Q: What is the target, and where does the binder sit?

A: It is a GIY-YIG nuclease family protein from Flavobacteriaceae. The site is an exposed strand edge and the helical surface beside it.

Q: The target sequence is: MTTHYTIYIAKHNLKLKVGYRSGKFWRVERVSGQITDTILDSFGIVVPLLEKEVQQYQNRYGKNVTYTKIEKKKSMYTQFSDAWFVFYEGFAGIEPKFTGVEGKALKQIITYLKKVAGDDLAALELWKVILSKWKHLSDFHKQNTDLKYINSKLNIILNELKANTGKNATSGGTDDLRAKTAERLGIVPPG

The starting design, a 65-residue minibinder, is: MSRTETLTFPNDDEEVEVVLPEDAARRFAARFAGLPPGRDRFDALIARMRAAAVDPELHRALLGN

Predicted starting complex, target first:
Amino acid sequence: MTTHYTIYIAKHNLKLKVGYRSGKFWRVERVSGQITDTILDSFGIVVPLLEKEVQQYQNRYGKNVTYTKIEKKKSMYTQFSDAWFVFYEGFAGIEPKFTGVEGKALKQIITYLKKVAGDDLAALELWKVILSKWKHLSDFHKQNTDLKYINSKLNIILNELKANTGKNATSGGTDDLRAKTAERLGIVPPG
Amino acid sequence: MSRTETLTFPNDDEEVEVVLPEDAARRFAARFAGLPPGRDRFDALIARMRAAAVDPELHRALLGN
Repeated sequence: MTTHYTIYIAKHNLKLKVGYRSGKFWRVERVSGQITDTILDSFGIVVPLLEKEVQQYQNRYGKNVTYTKIEKKKSMYTQFSDAWFVFYEGFAGIEPKFTGVEGKALKQIITYLKKVAGDDLAALELWKVILSKWKHLSDFHKQNTDLKYINSKLNIILNELKANTGKNATSGGTDDLRAKTAERLGIVPPG
Repeated sequence: MSRTETLTFPNDDEEVEVVLPEDAARRFAARFAGLPPGRDRFDALIARMRAAAVDPELHRALLGN
């Protein structure tokens, strides 16, 4: 198993990338900044030879040297799918059926929401807004809580969410923040 | 435009890579001067650097303290 970290040395504005295989150091490379003699003489004290030591090194150096694990980013599809499973299990009390039909519908939903929202992050936030507001939609939509239906009626669903936001403008706190975020990100289709 | 070099060192049954700009790679390789030859030379260099880490001038130059 291979993991990677960046090492940022603040005084030198220097960034290194280090790699570990099975928790043992195997590679270091310069990402940006100048490699001075001071840096060359310091490899042994800033580069942990074991992955388990990284936190100890971070604690030792504080803000002077920062160690950041390079996380593998979940795909957009996976993030949409995860949000659906969490929502559906909370809504229906059981795990949703998920086959090729549902997968195809989800891909089409993602494509449409990216077009409406302008970018991947905004599209994901719009998806979360739809799911969080699902219980406030008409009973016909709630009786058809599945990805194929949502895909086929996505425009109607978005328009109803806009109308309900106007009718239900009584909430404060978290709901107001979500509404502001949705509007700021361009989630509602222009007229 | 500065080219990069990959320095490769044995470490037990595997290899360690150090990837640096060409001039820095040459200077890093020079740090092995005086170390005995063998498959443990990388670990020997690291140990020497760690022993030298008690030097407050190196610490100030690295961290600014």

How should I read the results?

A: All structures and outcomes are computed, with no experiment to confirm them. Each round changes the running best binder and is compared with it.

Q: Round 1 makes a change in each binder helix: F28V/M49S/L62Q. What happens?

A: Computed binding goes down sharply. V28 loses target F43, and S49 trades its own F43 contact for hydrogen bonds to the target backbone. Q62 leaves the largely nonpolar patch of target I9, S42, I45 and V46. Lost hydrophobic packing probably matters, though no single change can be blamed.

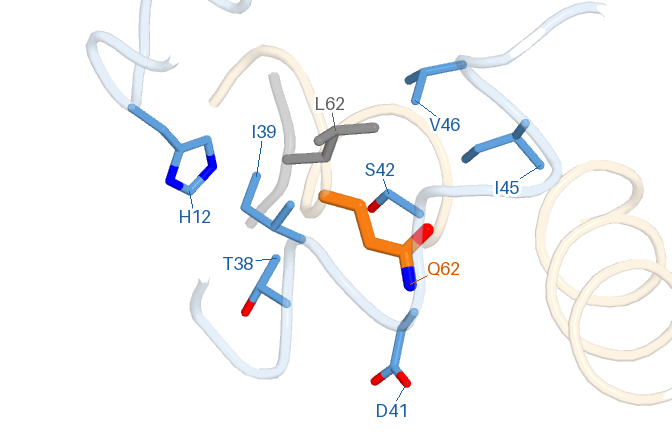
L62Q, with the old side chain gray, the new one orange and target residues, including H12, T38 and I45, blue. These views use one predicted model apiece and draw its polar contacts as dashes; the text follows the consensus of the predictions, so the two can differ.

Q: What about V19L/L63S, in strand 2 and helix 3?

A: That pair sends computed binding down. L19 keeps the backbone hydrogen bonds to target V28 and R30. S63 gains a backbone hydrogen bond to target N64 but gives up leucine's packing against target Y61, which may be the greater cost.

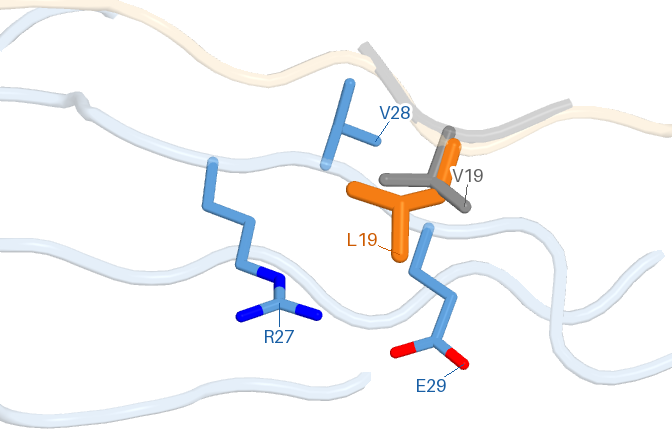
V19L beside target R27, V28 and E29.

Q: And E17I/L62H, in the same strand and helix?

A: Computed binding goes down. I17 still pairs with the target strand but has no charge for the salt bridge to target R27. H62 rests against target T38, away from leucine's hydrophobic patch. Either loss could contribute.

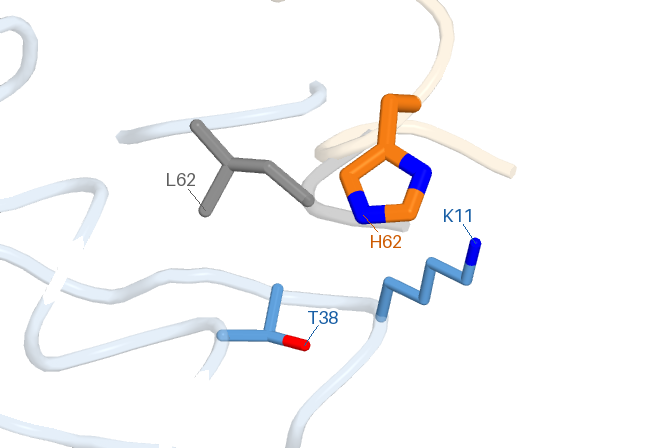
L62H near target K11 and T38, with the old binder laid onto the new pose.

Q: Round 4 combines changes in helices 1 and 3, A24I/L62D. How does it fare?

A: There is a large drop in computed binding. The bulkier I24 reaches target L40, while binder L20 and R27 lose their contacts with target I35. D62 keeps the backbone hydrogen bond to target H12, but a carboxylate seems a poor substitute for leucine against target I9, I45 and V46.

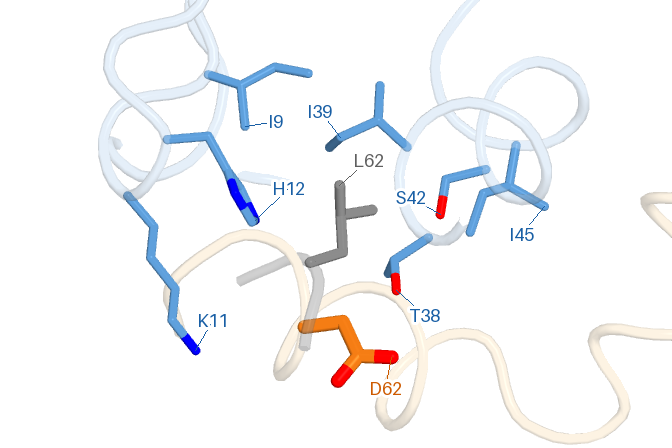
L62D among target I9, H12, T38 and I45.

Q: What comes of P21D/R31Y/M49R, across strand 2 and helices 1 and 2?

A: Computed binding goes far down, and the binder cannot be placed reliably, so its new contacts are unknown. Beforehand, P21 lies against target R30, R31 forms salt bridges with target D37 and D41, and M49 covers target F43 and G44. Removing a matched charge while adding one at a nonpolar spot is a plausible cause.

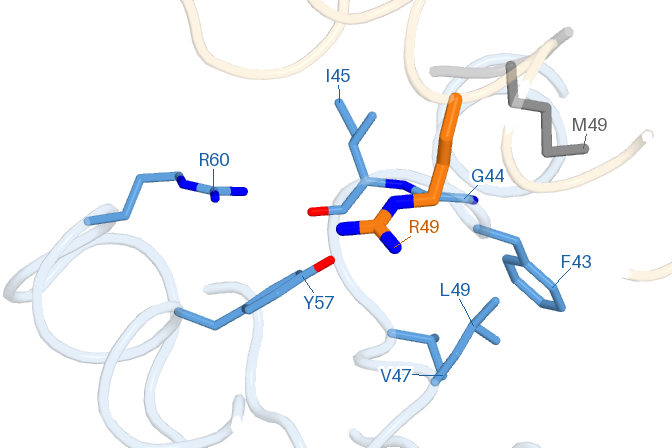
M49R laid onto the earlier design's pose, near target F43, G44 and L49.

Q: How about L20K/L58Y, in strand 2 and helix 3?

A: Again computed binding falls steeply, leaving no trustworthy pose. L20 originally meets target I35, a hydrophobic partner that may suit lysine poorly. L58 only grazes the target helix around D41 and S42, and whether tyrosine fits there is unclear.

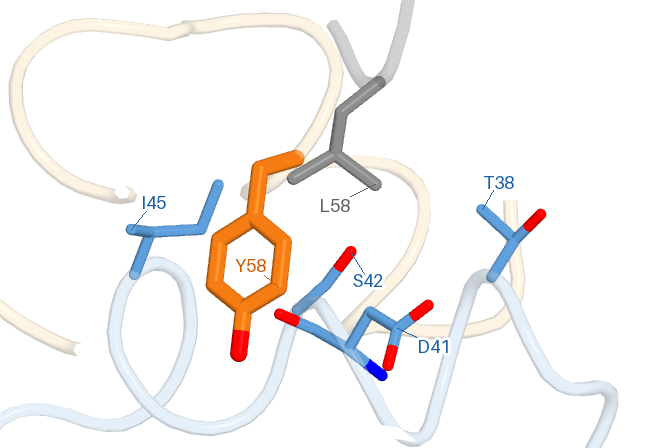
L58Y laid onto the earlier design's pose, beside target T38, D41, S42 and I45.

Q: Round 7 is V18R/R50M/L62I, in strand 2 and helices 2 and 3. What follows?

A: Computed binding goes down a long way, with the pose too uncertain to read. Arginine puts a charge where V18 meets target V28, and methionine cannot reproduce R50's hydrogen bonds to target G44 and Y57. In such company, the conservative L62I cannot be judged.

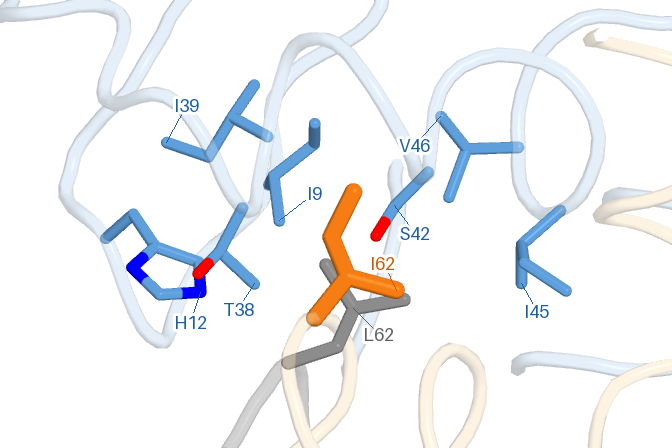
L62I with target I9, S42, I45 and V46.

Q: And I46N/R50H/L62K, in helices 2 and 3?

A: These take computed binding sharply down. N46 only brushes target L49, H50 loses arginine's hydrogen bonds, and K62 hardly engages the target. Binder R60 and A61 also lose backbone hydrogen bonds to target K11 and H12, suggesting that helix 3 loosens. The starting design remains the running best.

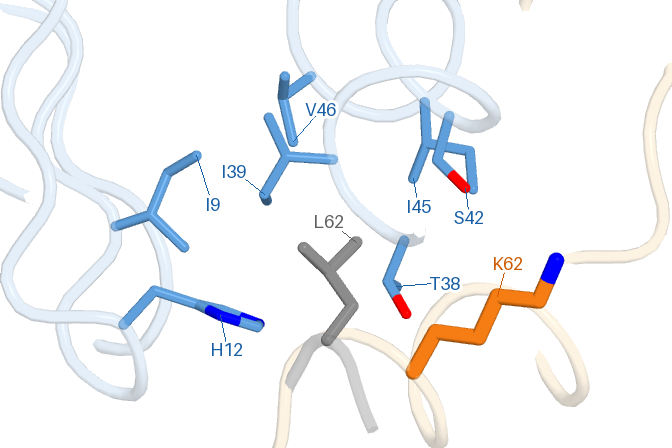
L62K with target I9, H12, S42 and I45.

Q: Round 9 brings T4L/F28W, in strand 1 and helix 1. What is the result?

A: Computed binding goes up by a large margin, making this the running best. W28 lays a bigger ring on the same target residues, L40 and F43, while L4 lightly touches target E29 and R30. Binder R48 gains a salt bridge to target D41, and binder E14 takes over from D12 in pairing with target K24. Fuller packing may help, but the two changes share the credit.

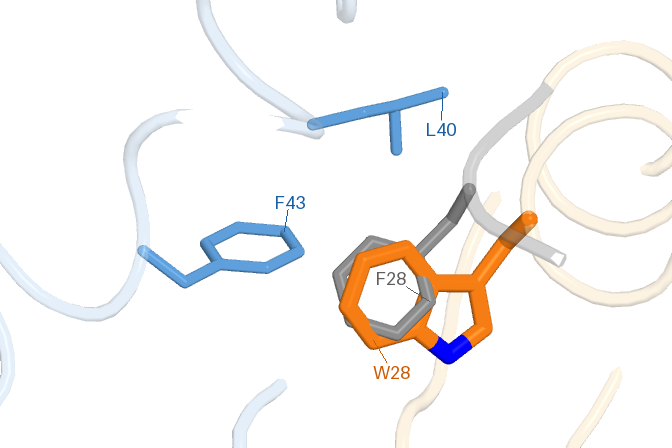
F28W against target L40 and F43.

Q: From there, what does A24K/L58E/L62K do in helices 1 and 3?

A: It drives computed binding far down. K24 gains a salt bridge to target D37, but E58 loses contact with target D41, perhaps through charge repulsion. K62 shifts to target T38, giving up target H12, S42 and I45. The new ion pair apparently cannot offset the losses.

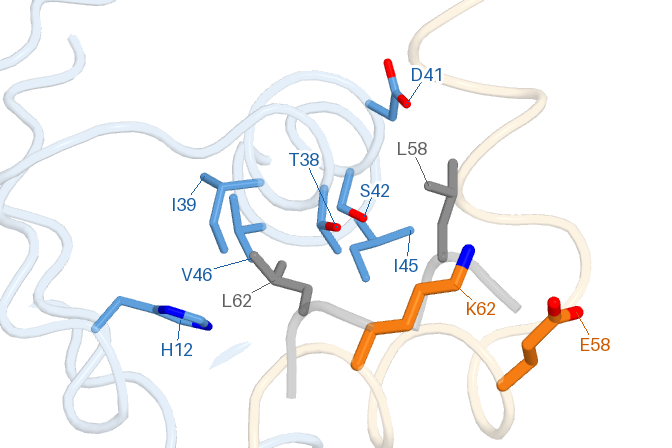
L58E/L62K near target H12, T38, D41 and I45.

Q: What about E5R/W28F, which alters strand 1 and restores the phenylalanine?

A: Computed binding goes down. Neither residue at binder position 5 has a steady target partner, and F28 still meets target L40 and F43. The salt bridges gained in round 9 disappear, so the smaller ring may seat the binder differently, although E5R could also contribute.

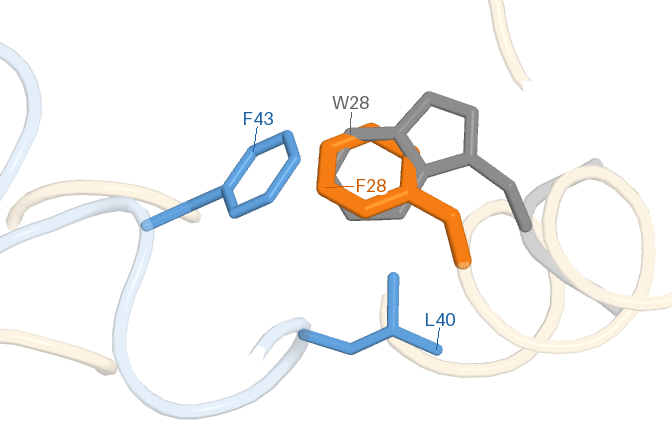
W28F beside target L40 and F43.

Q: And E5R/A53F, with the second change in helix 2?

A: Computed binding stays about level, so neither change is kept. A53 only skims target G44 and I45, whereas F53 reaches target Y57 and R60. R5 still has no lasting contact, and the added aromatic packing brings no net gain here.

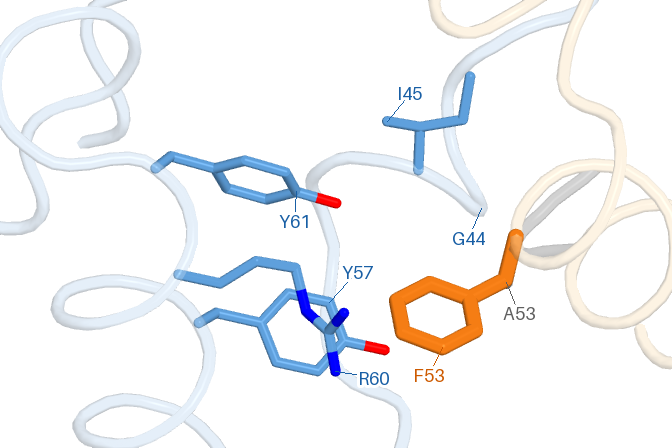
A53F among target G44, I45, Y57, R60 and Y61.

Q: Round 13 is E15V/A24S, in strand 2 and helix 1. What happens?

A: There is no real shift in computed binding, and the running best stands. Binder position 15 stays at the fringe, near target W26. Serine, nearly as small as alanine, preserves the contact with target I35.

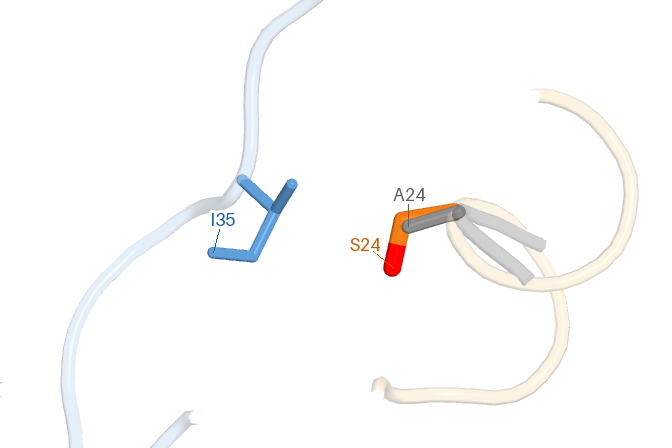
A24S next to target I35.

Q: How does the combination E5R/W28F/A53F do?

A: Computed binding goes down heavily. F28 retains target L40 and F43, but F53 settles on target I45 instead of Y57 and R60. Only W28F separates this design from round 12, so the predictions prefer tryptophan in this background.

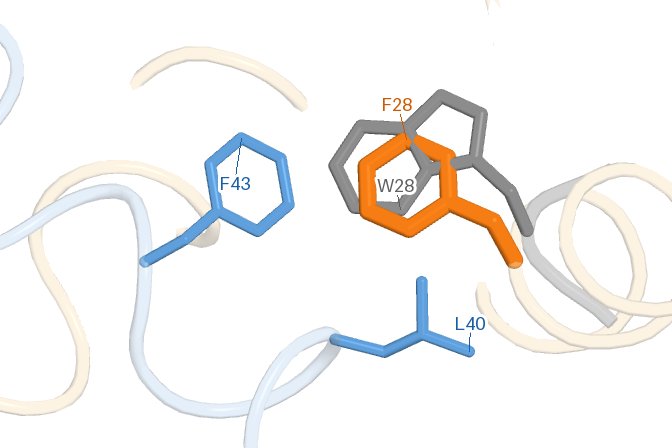
W28F with target L40 and F43.

Q: And P10R/W28F/A53F, with the arginine elsewhere in strand 1?

A: Computed binding goes up, and all three changes enter the running best. F28 keeps target L40 and F43, while F53 lies against target Y57 and R60, which may help. This design differs from round 14 only at binder positions 5 and 10. Neither has a steady target contact, so their contacts do not explain the reversal.

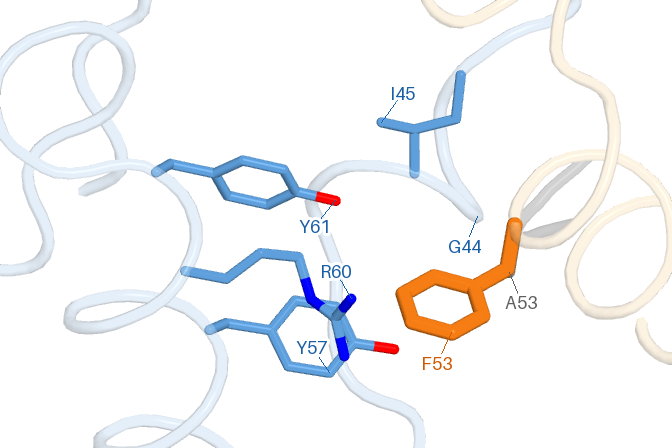
A53F beside target I45, Y57, R60 and Y61.

Q: Round 16 applies M49L/H59P to helices 2 and 3. How does that go?

A: It brings computed binding down. Flexible M49 spans target F25, F43, G44, V47 and L49, while the branched leucine keeps only F43 and G44. P59 loses histidine's contact with target Y61 and may distort its own helix. Either change could be responsible.

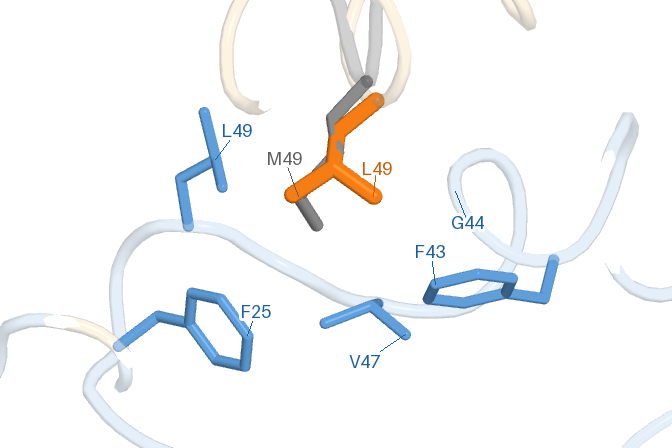
M49L among target F25, F43, G44, V47 and L49.

Q: What about L4R/H59N, in strand 1 and helix 3?

A: Computed binding is essentially unchanged, and the pair is not carried forward. R4 replaces packing against target E29 with a salt bridge, while N59 keeps target I45 but loses Y61. The effects may cancel, or both may be small.

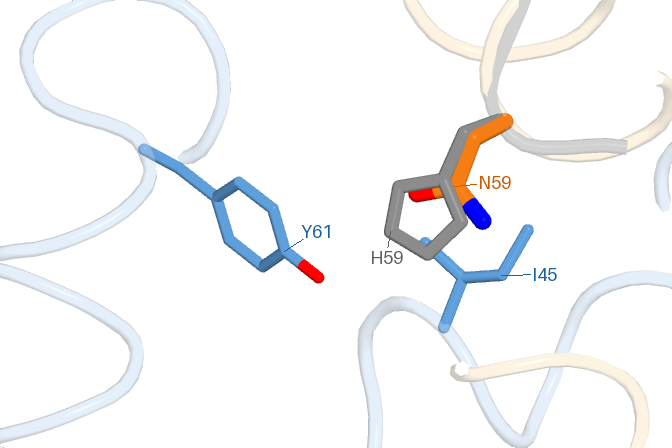
H59N near target I45 and Y61.

Q: Which design is best overall?

A: The one from round 15, with computed binding far above the start. It carries T4L/P10R/A53F, with position 28 back to phenylalanine.

Its sequence is: MSRLETLTFRNDDEEVEVVLPEDAARRFAARFAGLPPGRDRFDALIARMRAAFVDPELHRALLGN

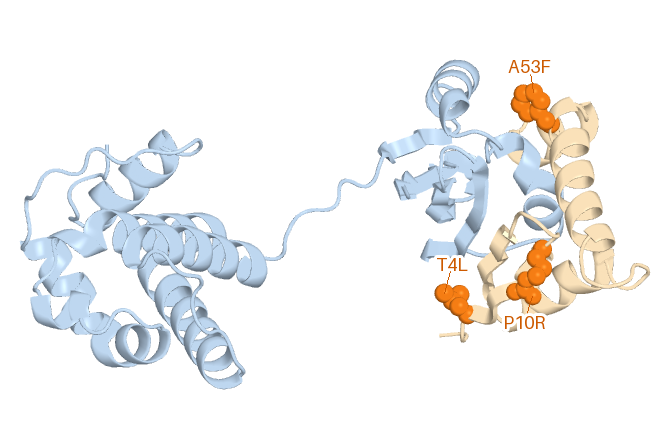
The final complex, with the target pale blue, the binder pale orange and the T4L/P10R/A53F side chains as orange spheres.

Q: So what does this target want from a binder?

A: The predictions favor a paired strand beside a broad hydrophobic face. Binder E17 and V19 hydrogen-bond through their backbones to target W26, V28 and R30, with nonpolar V16, V18 and L20 alongside. Target L40 and F43 suit an aromatic at binder position 28, tryptophan or phenylalanine depending on the background. The favored design also has a long, flexible methionine at 49, phenylalanine at 53 against target Y57 and R60, and leucines at 62 and 63 against target I45 and Y61.

Matching charges surround that face: binder R27, R31 and R48 meet target D37 and D41, while binder E14 and E17 meet target K24 and R27.

The predictions disfavor polar or charged replacements at binder positions 18, 20, 46, 49 and especially 62, and the loss of arginine at 31 or 50. Those changes all come with others, so they are patterns to avoid rather than isolated effects.